# Antibody substitutions at a mixed polar and aromatic site on a DUF1905 protein

This site posed a problem of mixed chemistry. Its strands presented tyrosine rings, a proline and exposed backbone groups, while its loops were rich in glycine and arginine. An antibody had to cover the nonpolar patches while giving hydrogen-bond partners to the polar groups it screened from water.

The target was a DUF1905 domain-containing protein from Mycobacteriaceae, and the binder was an antibody Fv. All structures and binding outcomes here were computed, and none was measured experimentally.

Target sequence: MVTYRNPGPISFDAVIEKPDRPGAYVEFPFSSVELFGVRARVPVHVRFDDTVDYTGSLAPYGGRHILGVRKEIQDTLGKSHGDTVHVELSLDTDRAEVAED

Starting Fv: VH: QVQLVQSGAEVKKPGASVKVSCKASGYSITYDTINWVRQAPGQGLEWMGWIVVEHGITDYAQKVQGRVTMTADTSTSTAYMDLRSLRSDDTAVYYCARINIETSPRKMDVWGQGTTVTVSS VL: DIVMTQTPLSLSVTPGQPASISCKSSQSVENSDGVIFLYWYLQKPGQPPQLLIYEVSNRESGVPDRFSGSGSGTDFTLKISRVEAEDVGIYYCMQGYQPPITFGQGTKVEIK

Structure prediction before any mutation:
């Protein structure tokens, strides 16, 4: 069973990347090991540009973690690849067991 | 037990397309990365690409870029690899393999049985 | 692309003797947290590949302790302390650090 450290809310700006098809992602710019204590998937609540809520995961992608910015989210934000999005993110404690203090 | 069960063997002509399925039994693939790896007769393993299922994000090997589409349907726990404009050098066994993200994000711990695709005139 | 180079490409071993396989990466496969994305697979005749070793030195569940992995930087080694008949097949190293994911050429291990 994986347990998580809860670093509290995190915010950052990131550029939307779109390698080769509809659908895109942002790179998580911090170490998930340092913040959440894990190398695996991190369940999160996200708010993009203070307007669009998303519940999902930071997913491992090579030696880094990414967060998907699906087409519906892009359309709602009026943004696509190359645009900067503001991300507010927190651990989803309903899906993640938090390590004891 | 987690199993990946692939669709059956295919014989195709050059220029055709093939779509291989990879169904997970007894669990959801939503939080998996599904890889496709092929092996031509007598050759080594060649990674074709992957799909990060939750996000629908793919990355493809350059050799097949533009000819391949990888998708997943979480309601049926099935991943698909569609390879178009087939050539004789696409003759291979095609494997799907999951990445288990619970302990190590890059270990392919469960492999499908393989699907033989033969491309001949 | 990260090139994975295995040596030897073929190995004929007397049962009960050790075997050693080298894998070299063309660049680092270590991320900023110190995780080394180096993996070993065995493909037995007529079977799909199966995972043996993850992240350099960790044995997958059910893998016998005669298999061990080691290495650092760009140089990695798989050792079989006493080769058994069931160990026959082709061994592949793989880097999982960045796409495209790449395998070594394979090392065929046979019993003589």
């Amino acid at each position: 069973m994986v347990t998580y450290r809860n670093p509290g809310p995190i915010s950052f700006d990131a550029v939307i990347e779109k390698p080769d098809r509809p659908g895109a992602y942002v790179e998580f710019p911090f170490s998930s090991v340092e913040l959440f204590g894990v190398r695996a998937r991190v369940p999160v609540h996200v708010r993009f540009d203070d307007t669009v809520d998303y519940t999902g995961s930071l997913a491992p992608y090579g030696g880094r973690h990414i967060l998907g910015v699906r087409k519906e989210i892009q359309d709602t934000l009026g943004k696509s690849h190359g645009d900067t999005v503001h991300v507010e993110l927190s651990l989803d404690t309903d899906r993640a067991e938090v390590a004891e203090d | 037990q987690v199993q990946l069960v692939q669709s059956g063997a295919e014989v195709k002509k050059p220029g055709a397309s093939v779509k291989v399925s990879c169904k997970a039994s007894g669990y959801s693939i939503t939080y998996d990365t599904i890889n496709w790896v092929r092996q031509a007769p007598g050759q080594g393993l060649e990674w074709m690409g992957w799909i990060v299922v939750e996000h629908g994000i793919t990355d493809y090997a350059q050799k097949v870029q533009g000819r391949v589409t990888m998708t997943a349907d979480t309601s049926t726990s099935t991943a698909y690899m569609d390879l178009r404009s087939l050539r004789s050098d696409d003759t291979a066994v095609y494997y799907c393999a999951r990445i288990n993200i619970e302990t190590s994000p890059r270990k392919m711990d469960v492999w499908g049985q393989g699907t033989t695709v033969t491309v001949s005139s | 692309d990260i090139v994975m180079t295995q040596t030897p490409l073929s190995l004929s071993v007397t049962p009960g003797q050790p075997a050693s396989i080298s894998c070299k990466s063309s660049q680092s496969v270590e991320n900023s947290d110190g995780v080394i994305f180096l993996y070993w697979y065995l493909q037995k005749p007529g079977q799909p590949p199966q995972l043996l070793i993850y992240e350099v030195s960790n044995r997958e569940s059910g893998v016998p302790d005669r298999f061990s992995g080691s290495g650092s930087g760009t140089d990695f080694t798989l050792k079989i302390s006493r080769v058994e008949a069931e160990d026959v097949g082709i061994y592949y190293c793989m880097q999982g650090y960045q796409p495209p994911i790449t395998f070594g050429q394979g090392t065929k291990v046979e019993i003589k």

Residues were numbered sequentially along each chain, without an antibody numbering scheme. Each round was built on and compared with the baseline, the best design up to that point.

## The CDR3 loops beside target Pro60 and Gly63

Round 1 changed heavy isoleucine 101 to threonine, for a predicted gain in binding. Isoleucine had rested against target Arg41 and Pro60, whereas threonine kept only the proline contact. The backbone of heavy Val53 gained a hydrogen bond to target Arg70, and light Tyr97 lost its backbone bond to target Gly63. A smaller, more polar side chain may have suited a position so close to an arginine. Heavy Thr101 was carried forward.

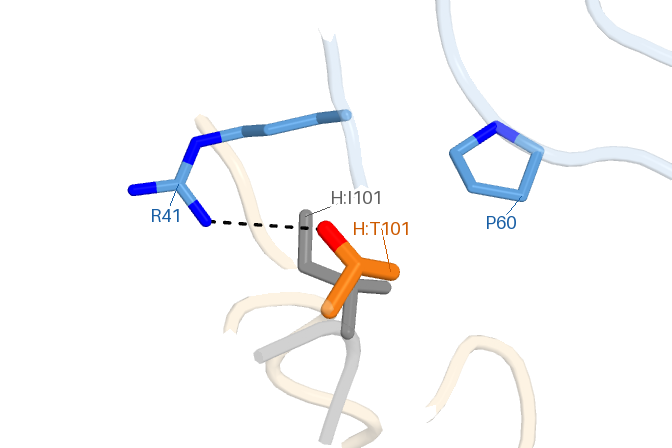
Heavy isoleucine 101 to threonine, with the old side chain in gray, the new one in orange, and target Arg41 and Pro60 in blue. Each close-up shows one of several predicted models, with close polar atoms joined by dashes; the text counts only contacts that most of the models share.

Round 2 changed light tyrosine 97 to glutamine, which was predicted to be tolerated, without benefit. The ring had only grazed target Gly62 and Gly63, and glutamine just reached Gly62, so there was apparently little packing to lose. A hydrogen bond from heavy Thr58 to the target Pro22 backbone also disappeared. The baseline stood.

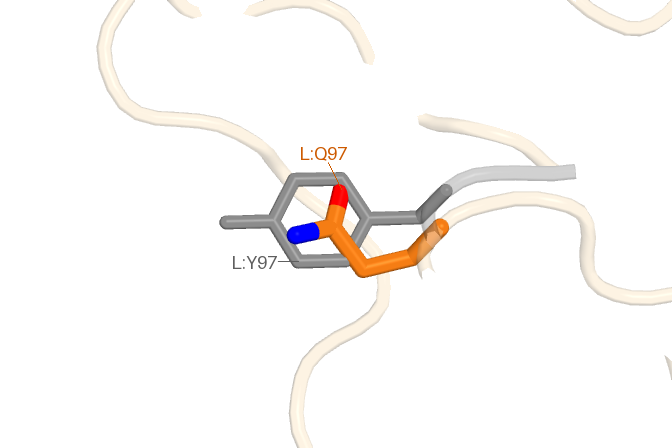
Light tyrosine 97 to glutamine, with no target residue near enough to be drawn.

## CDR-H2 and the target strands

In round 3, heavy histidine 55 to aspartate was strongly disfavored by the calculation. Histidine had nestled against target Tyr54, Leu67 and Gly68 and hydrogen-bonded to the backbone of target Ser57 and Gly68. The variant could not be placed reliably, so its contacts were unknown. A short carboxylate probably could neither fill the ring's space nor act as a hydrogen-bond donor. Histidine was kept.

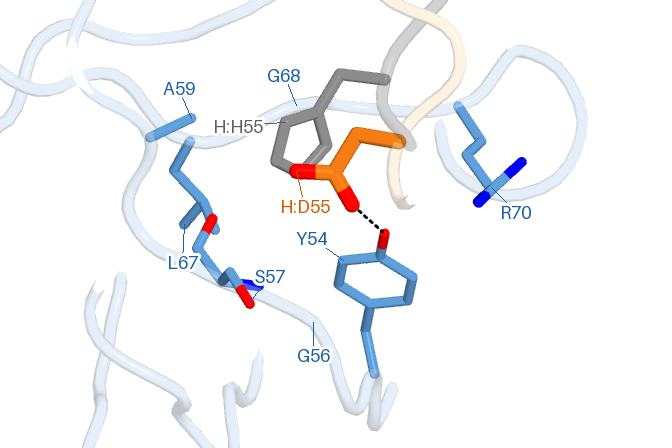
Heavy histidine 55 to aspartate, among target residues including Tyr54, Ser57, Leu67, Gly68 and Arg70.

Round 4 combined heavy histidine 55 to leucine with heavy isoleucine 57 to valine, and the result was expected to be a much weaker binder. Again no dependable binding geometry emerged. Leucine could not make the histidine's side-chain hydrogen bonds, while valine shortened a residue that had lain against target Gly23, Tyr25 and Tyr61. The round did not separate these effects, and the pair was dropped.

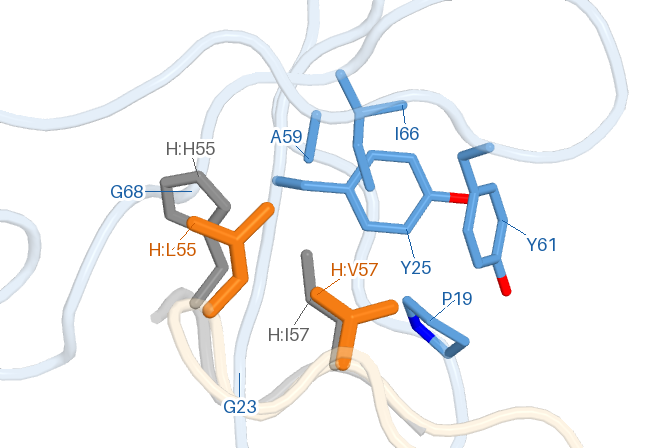
Heavy histidine 55 to leucine and isoleucine 57 to valine, near target Gly23, Tyr25, Tyr61, Ile66 and Gly68.

Round 5 combined heavy isoleucine 57 to valine with light tyrosine 97 to leucine and gave a large predicted gain. Valine kept the isoleucine's partners and added target Ile66, while light Leu97 restored the backbone bond to target Gly63. Heavy Glu102 formed a salt bridge with target Arg41, and heavy Arg106 reached target Pro60 and the Arg39 backbone. In exchange, heavy Val53 released target Arg70, and heavy Glu54 released target Tyr54 and Gly56.

The smaller side chains may have let the Fv settle differently, though neither could be credited alone. Valine's presence here also made leucine the likelier cause of the loss in round 4. Heavy Val57 and light Leu97 both entered the baseline.

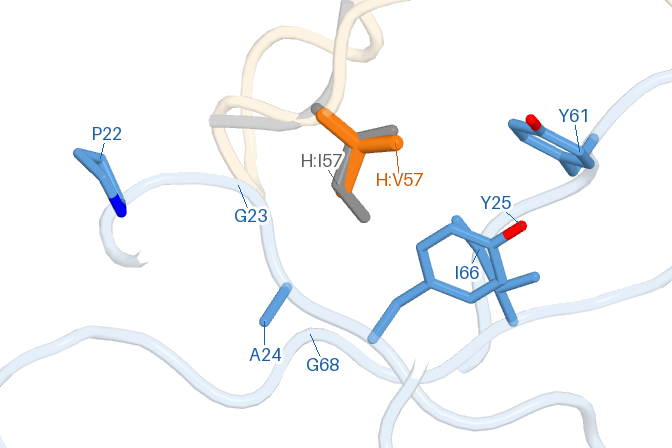
Heavy isoleucine 57 to valine, with target residues including Gly23, Tyr25, Tyr61 and Ile66.

Round 6 changed heavy glutamate 54 to alanine, a substitution predicted to be severely damaging. Glutamate had leaned on target Ser57 and hydrogen-bonded to both its side chain and its backbone, while its own backbone bonded to target Arg70. The variant's position on the target was uncertain, plausibly because a methyl group could not replace that polar hold on the serine. Glutamate stayed.

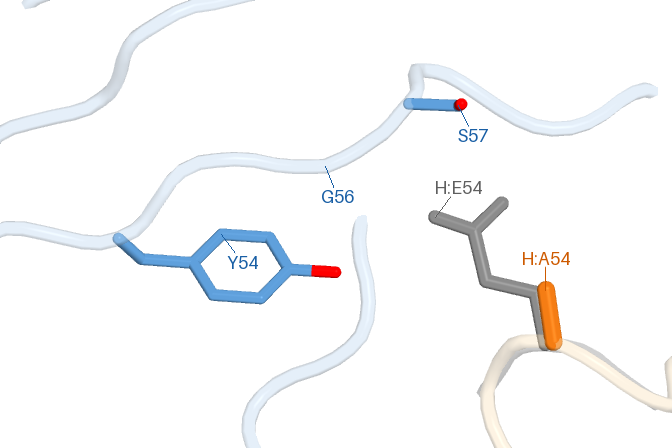
Heavy glutamate 54 to alanine, overlaid on the earlier design's pose, with target Tyr54, Gly56 and Ser57.

## The light-chain side of the site

In round 7, light aspartate 33 to serine produced a large predicted loss. Aspartate had hydrogen-bonded to target Ser31 and touched target Val33, although it sat near the like charge of target Glu34. Serine removed that charge and kept the hydrogen bond, but lost the valine contact.

Elsewhere, light Asn31 stopped packing against target Gly63, and heavy Arg106 lost its bonds to the backbone of target Arg39 and Arg64. The CDR-H2 contacts given up in round 5 returned. Aspartate may therefore have helped set the tilt of the Fv, outweighing any local repulsion, and it was retained.

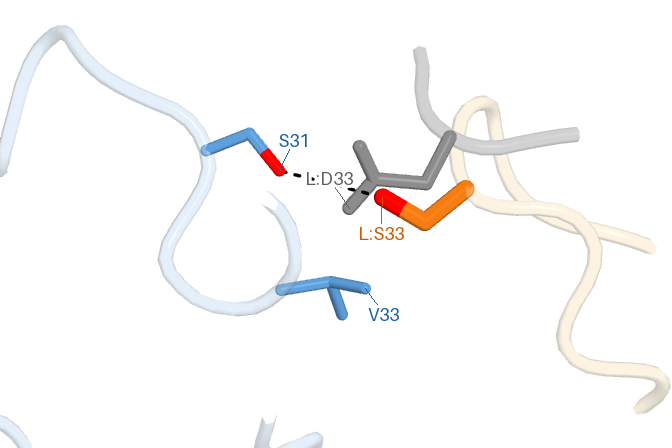
Light aspartate 33 to serine, beside target Ser31 and Val33.

Round 8 changed light glycine 96 to leucine, which was predicted to be advantageous. Both residues only skimmed target Gly62 and Gly63, so direct contacts did not explain the result. The effect may have been indirect: heavy Trp50 gained a hydrogen bond to target Tyr61 and heavy Ser104 gained bonds to target Arg39, although heavy Arg106 let go of the target Arg64 backbone. The variant became the baseline.

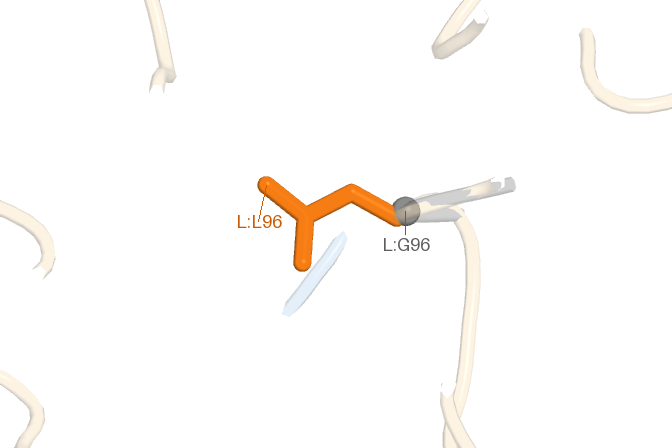
Light glycine 96 to leucine, with no target residue close enough to appear.

## The heavy chain and the target arginines

Round 9 paired heavy threonine 101 to isoleucine with heavy glutamate 102 to glycine, and the variant was expected to be a weaker binder. Isoleucine preserved threonine's backbone bond to target Arg41 and its contact with Pro60, and also reached target Ala59. Glycine gave up the salt bridge and packing with target Arg41, and heavy Ser104 came away from target Arg39. Either substitution could have been responsible on this evidence, and neither was kept.

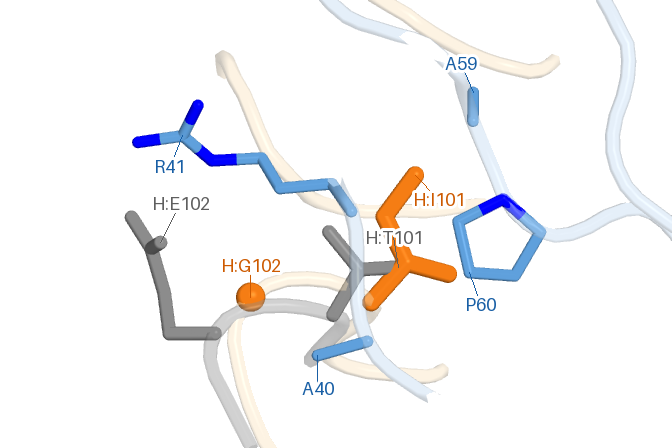
Heavy threonine 101 to isoleucine and glutamate 102 to glycine, with target Ala40, Arg41, Ala59 and Pro60.

Round 10 applied heavy histidine 55 to aspartate to the newer baseline, with a predicted loss, though a milder one than in round 3. This time aspartate could be placed. It touched target Gly68, hydrogen-bonded to Tyr54 and formed a salt bridge with Arg70. However, the histidine's bonds to the target backbone and its contact with target Leu67 were gone, and heavy Glu54 and Ser104 lost part of their hold on target Ser57 and Arg39, respectively. The new charge pair apparently did not compensate, so histidine remained.

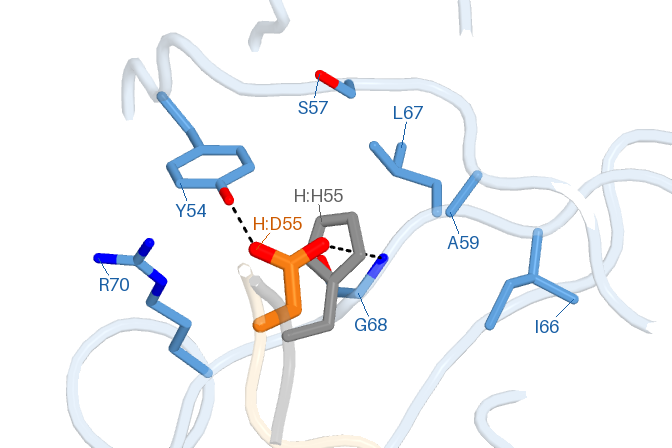
Heavy histidine 55 to aspartate, surrounded by target residues including Tyr54, Ser57, Leu67, Gly68 and Arg70.

Round 11 paired heavy tyrosine 31 to phenylalanine with light asparagine 31 to serine and left predicted binding about the same. Phenylalanine lay against target Arg41 as tyrosine had. Serine lost the asparagine's hydrogen bond to the target Gly63 backbone and most of its contact there, suggesting that this link was dispensable. The baseline was unchanged.

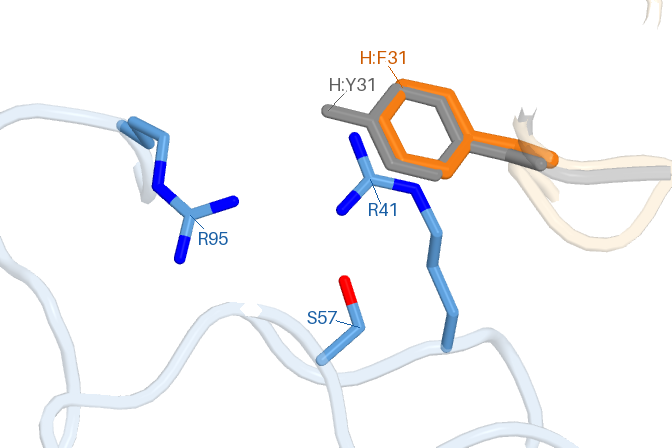
Heavy tyrosine 31 to phenylalanine, with target Arg41, Ser57 and Arg95.

In round 12, heavy tyrosine 31 to phenylalanine alone was neutral in the calculation. Either ring covered target Arg41, so the hydroxyl seemed to add little. The result also argued against a gain here having masked a cost of the light-chain serine in round 11. Tyrosine was kept.

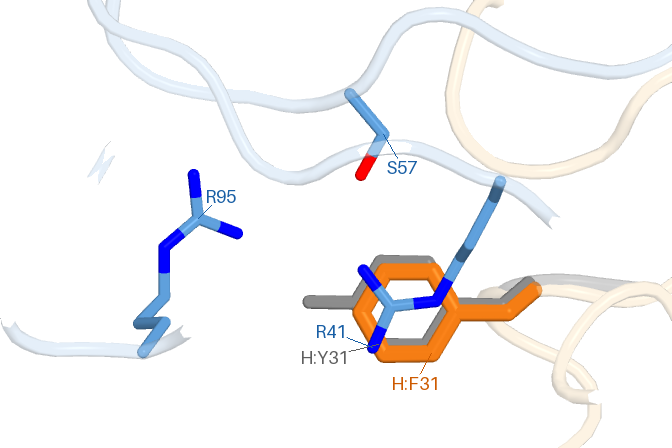
Heavy tyrosine 31 to phenylalanine as a single substitution, near target Arg41, Ser57 and Arg95.

Round 13 changed heavy threonine 101 to arginine and was predicted to be highly damaging. The backbone bond to target Arg41 and the contact with Pro60 survived, but heavy Ser104 again separated from target Arg39. A long, positive side chain among target arginines may have displaced the loop through bulk, repulsion or both. Together with the isoleucine results, this pointed to a preference for a small residue, and threonine stayed.

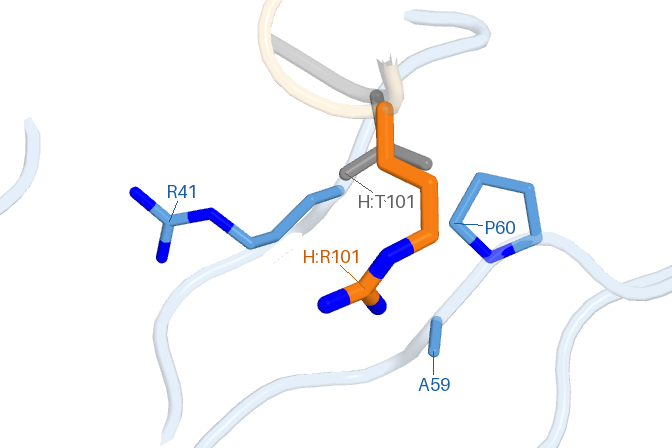
Heavy threonine 101 to arginine, with target Arg41, Ala59 and Pro60.

Round 14 changed heavy glutamate 102 to glycine by itself, with no clear predicted gain or loss. The salt bridge to target Arg41 vanished, but heavy Thr101 now packed against that arginine and made a new hydrogen bond to it, perhaps compensating. This implicated isoleucine in the round 9 loss, alone or in combination, since its side chain could offer no such bond. The baseline kept glutamate.

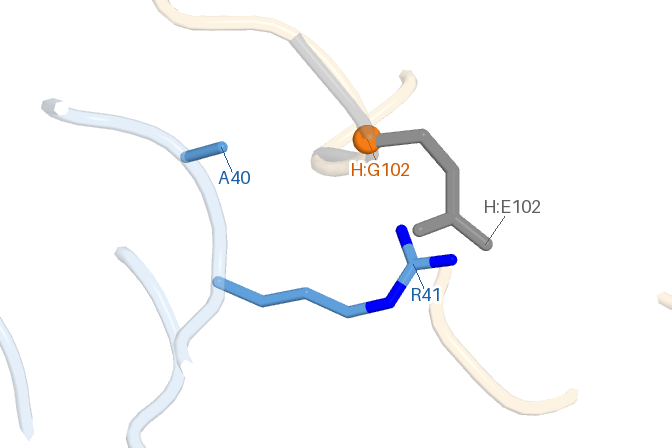
Heavy glutamate 102 to glycine, next to target Ala40 and Arg41.

## The target loops around Pro22 and Arg39

In round 15, heavy glycine 56 to aspartate was predicted to be tolerated but no better. Glycine had made only glancing contact with target Gly23 and Arg70. Aspartate rested on target Pro22 and formed a bond between its own backbone and that of Gly23. The contacts did not explain why these additions brought no advantage, and the substitution was not adopted.

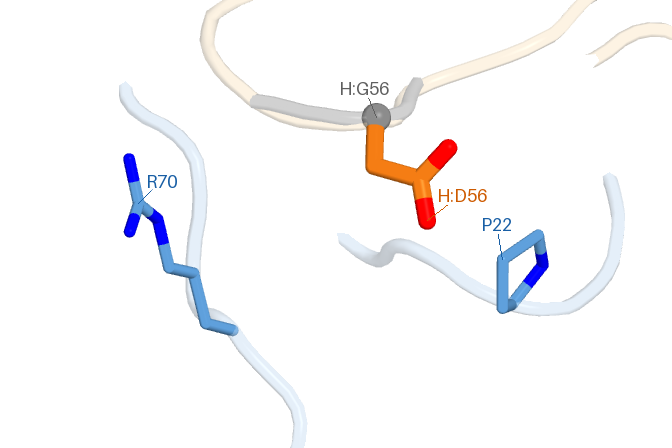
Heavy glycine 56 to aspartate, with target Pro22 and Arg70.

Round 16 changed heavy serine 104 to glycine, which the calculation neither favored nor disfavored. Serine's hydrogen bonds and packing with target Arg39 gave way to faint contact with Arg39 and Ala40, while heavy His55 gained a bond to target Tyr54. The serine's contacts had come and gone with the outcomes of rounds 8, 9 and 13, but they may have reflected how the loop was seated more than they contributed to it. The baseline stood.

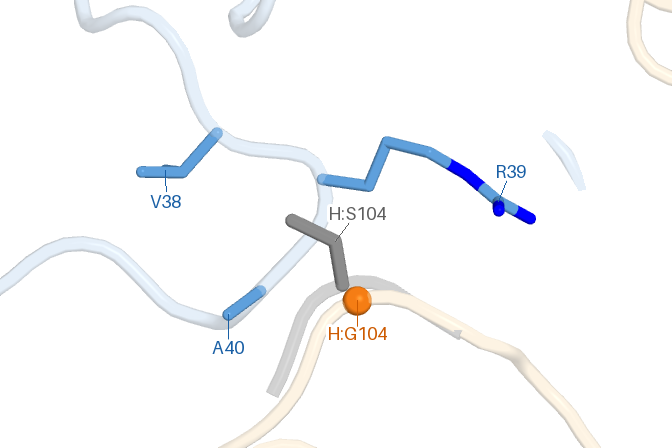
Heavy serine 104 to glycine, alongside target Val38, Arg39 and Ala40.

## The interface as a whole

The best design was the baseline from round 8, which was expected to be a much stronger binder than the start and had a confidently predicted interface. It carried heavy isoleucine 57 to valine, heavy isoleucine 101 to threonine, light glycine 96 to leucine and light tyrosine 97 to leucine.

Final Fv: VH: QVQLVQSGAEVKKPGASVKVSCKASGYSITYDTINWVRQAPGQGLEWMGWIVVEHGVTDYAQKVQGRVTMTADTSTSTAYMDLRSLRSDDTAVYYCARINTETSPRKMDVWGQGTTVTVSS VL: DIVMTQTPLSLSVTPGQPASISCKSSQSVENSDGVIFLYWYLQKPGQPPQLLIYEVSNRESGVPDRFSGSGSGTDFTLKISRVEAEDVGIYYCMQLLQPPITFGQGTKVEIK

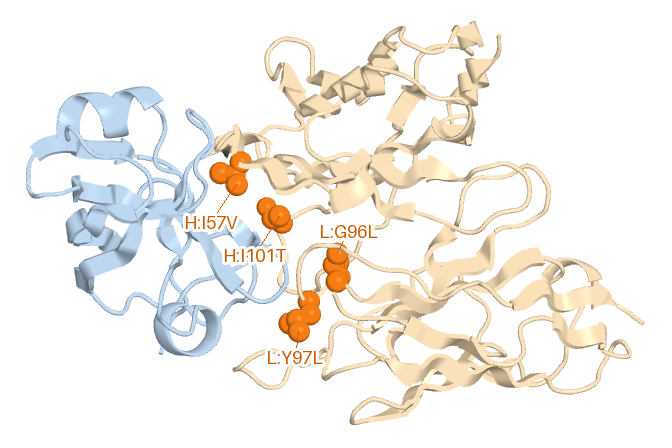
The final complex, with the target in pale blue, the binder in pale orange and side chains that differ from the start as orange spheres.

The predictions favored an interface anchored by CDR-H2, with glutamate at heavy 54 holding target Ser57 and histidine at heavy 55 supplying both packing and hydrogen bonds to the target backbone. Heavy Trp50, Val52 and Asp59, none of them varied, surrounded target Tyr61 together with the compact heavy Val57. That valine was favored jointly with leucine at light 97. The calculations also preferred small, polar threonine at heavy 101 beside target Arg41 and Pro60, aspartate at light 33 beside target Ser31 and Val33, and leucine over glycine at light 96.

Heavy 31 accepted either aromatic ring tried, and the substitutions at heavy 56, 102 and 104 and light 31 made little predicted difference. The predictions argued against stripping the polar side chain from heavy 54, replacing heavy His55, putting a larger hydrophobic or positive residue at heavy 101, or trimming light Asp33 to serine to relieve an apparent charge clash.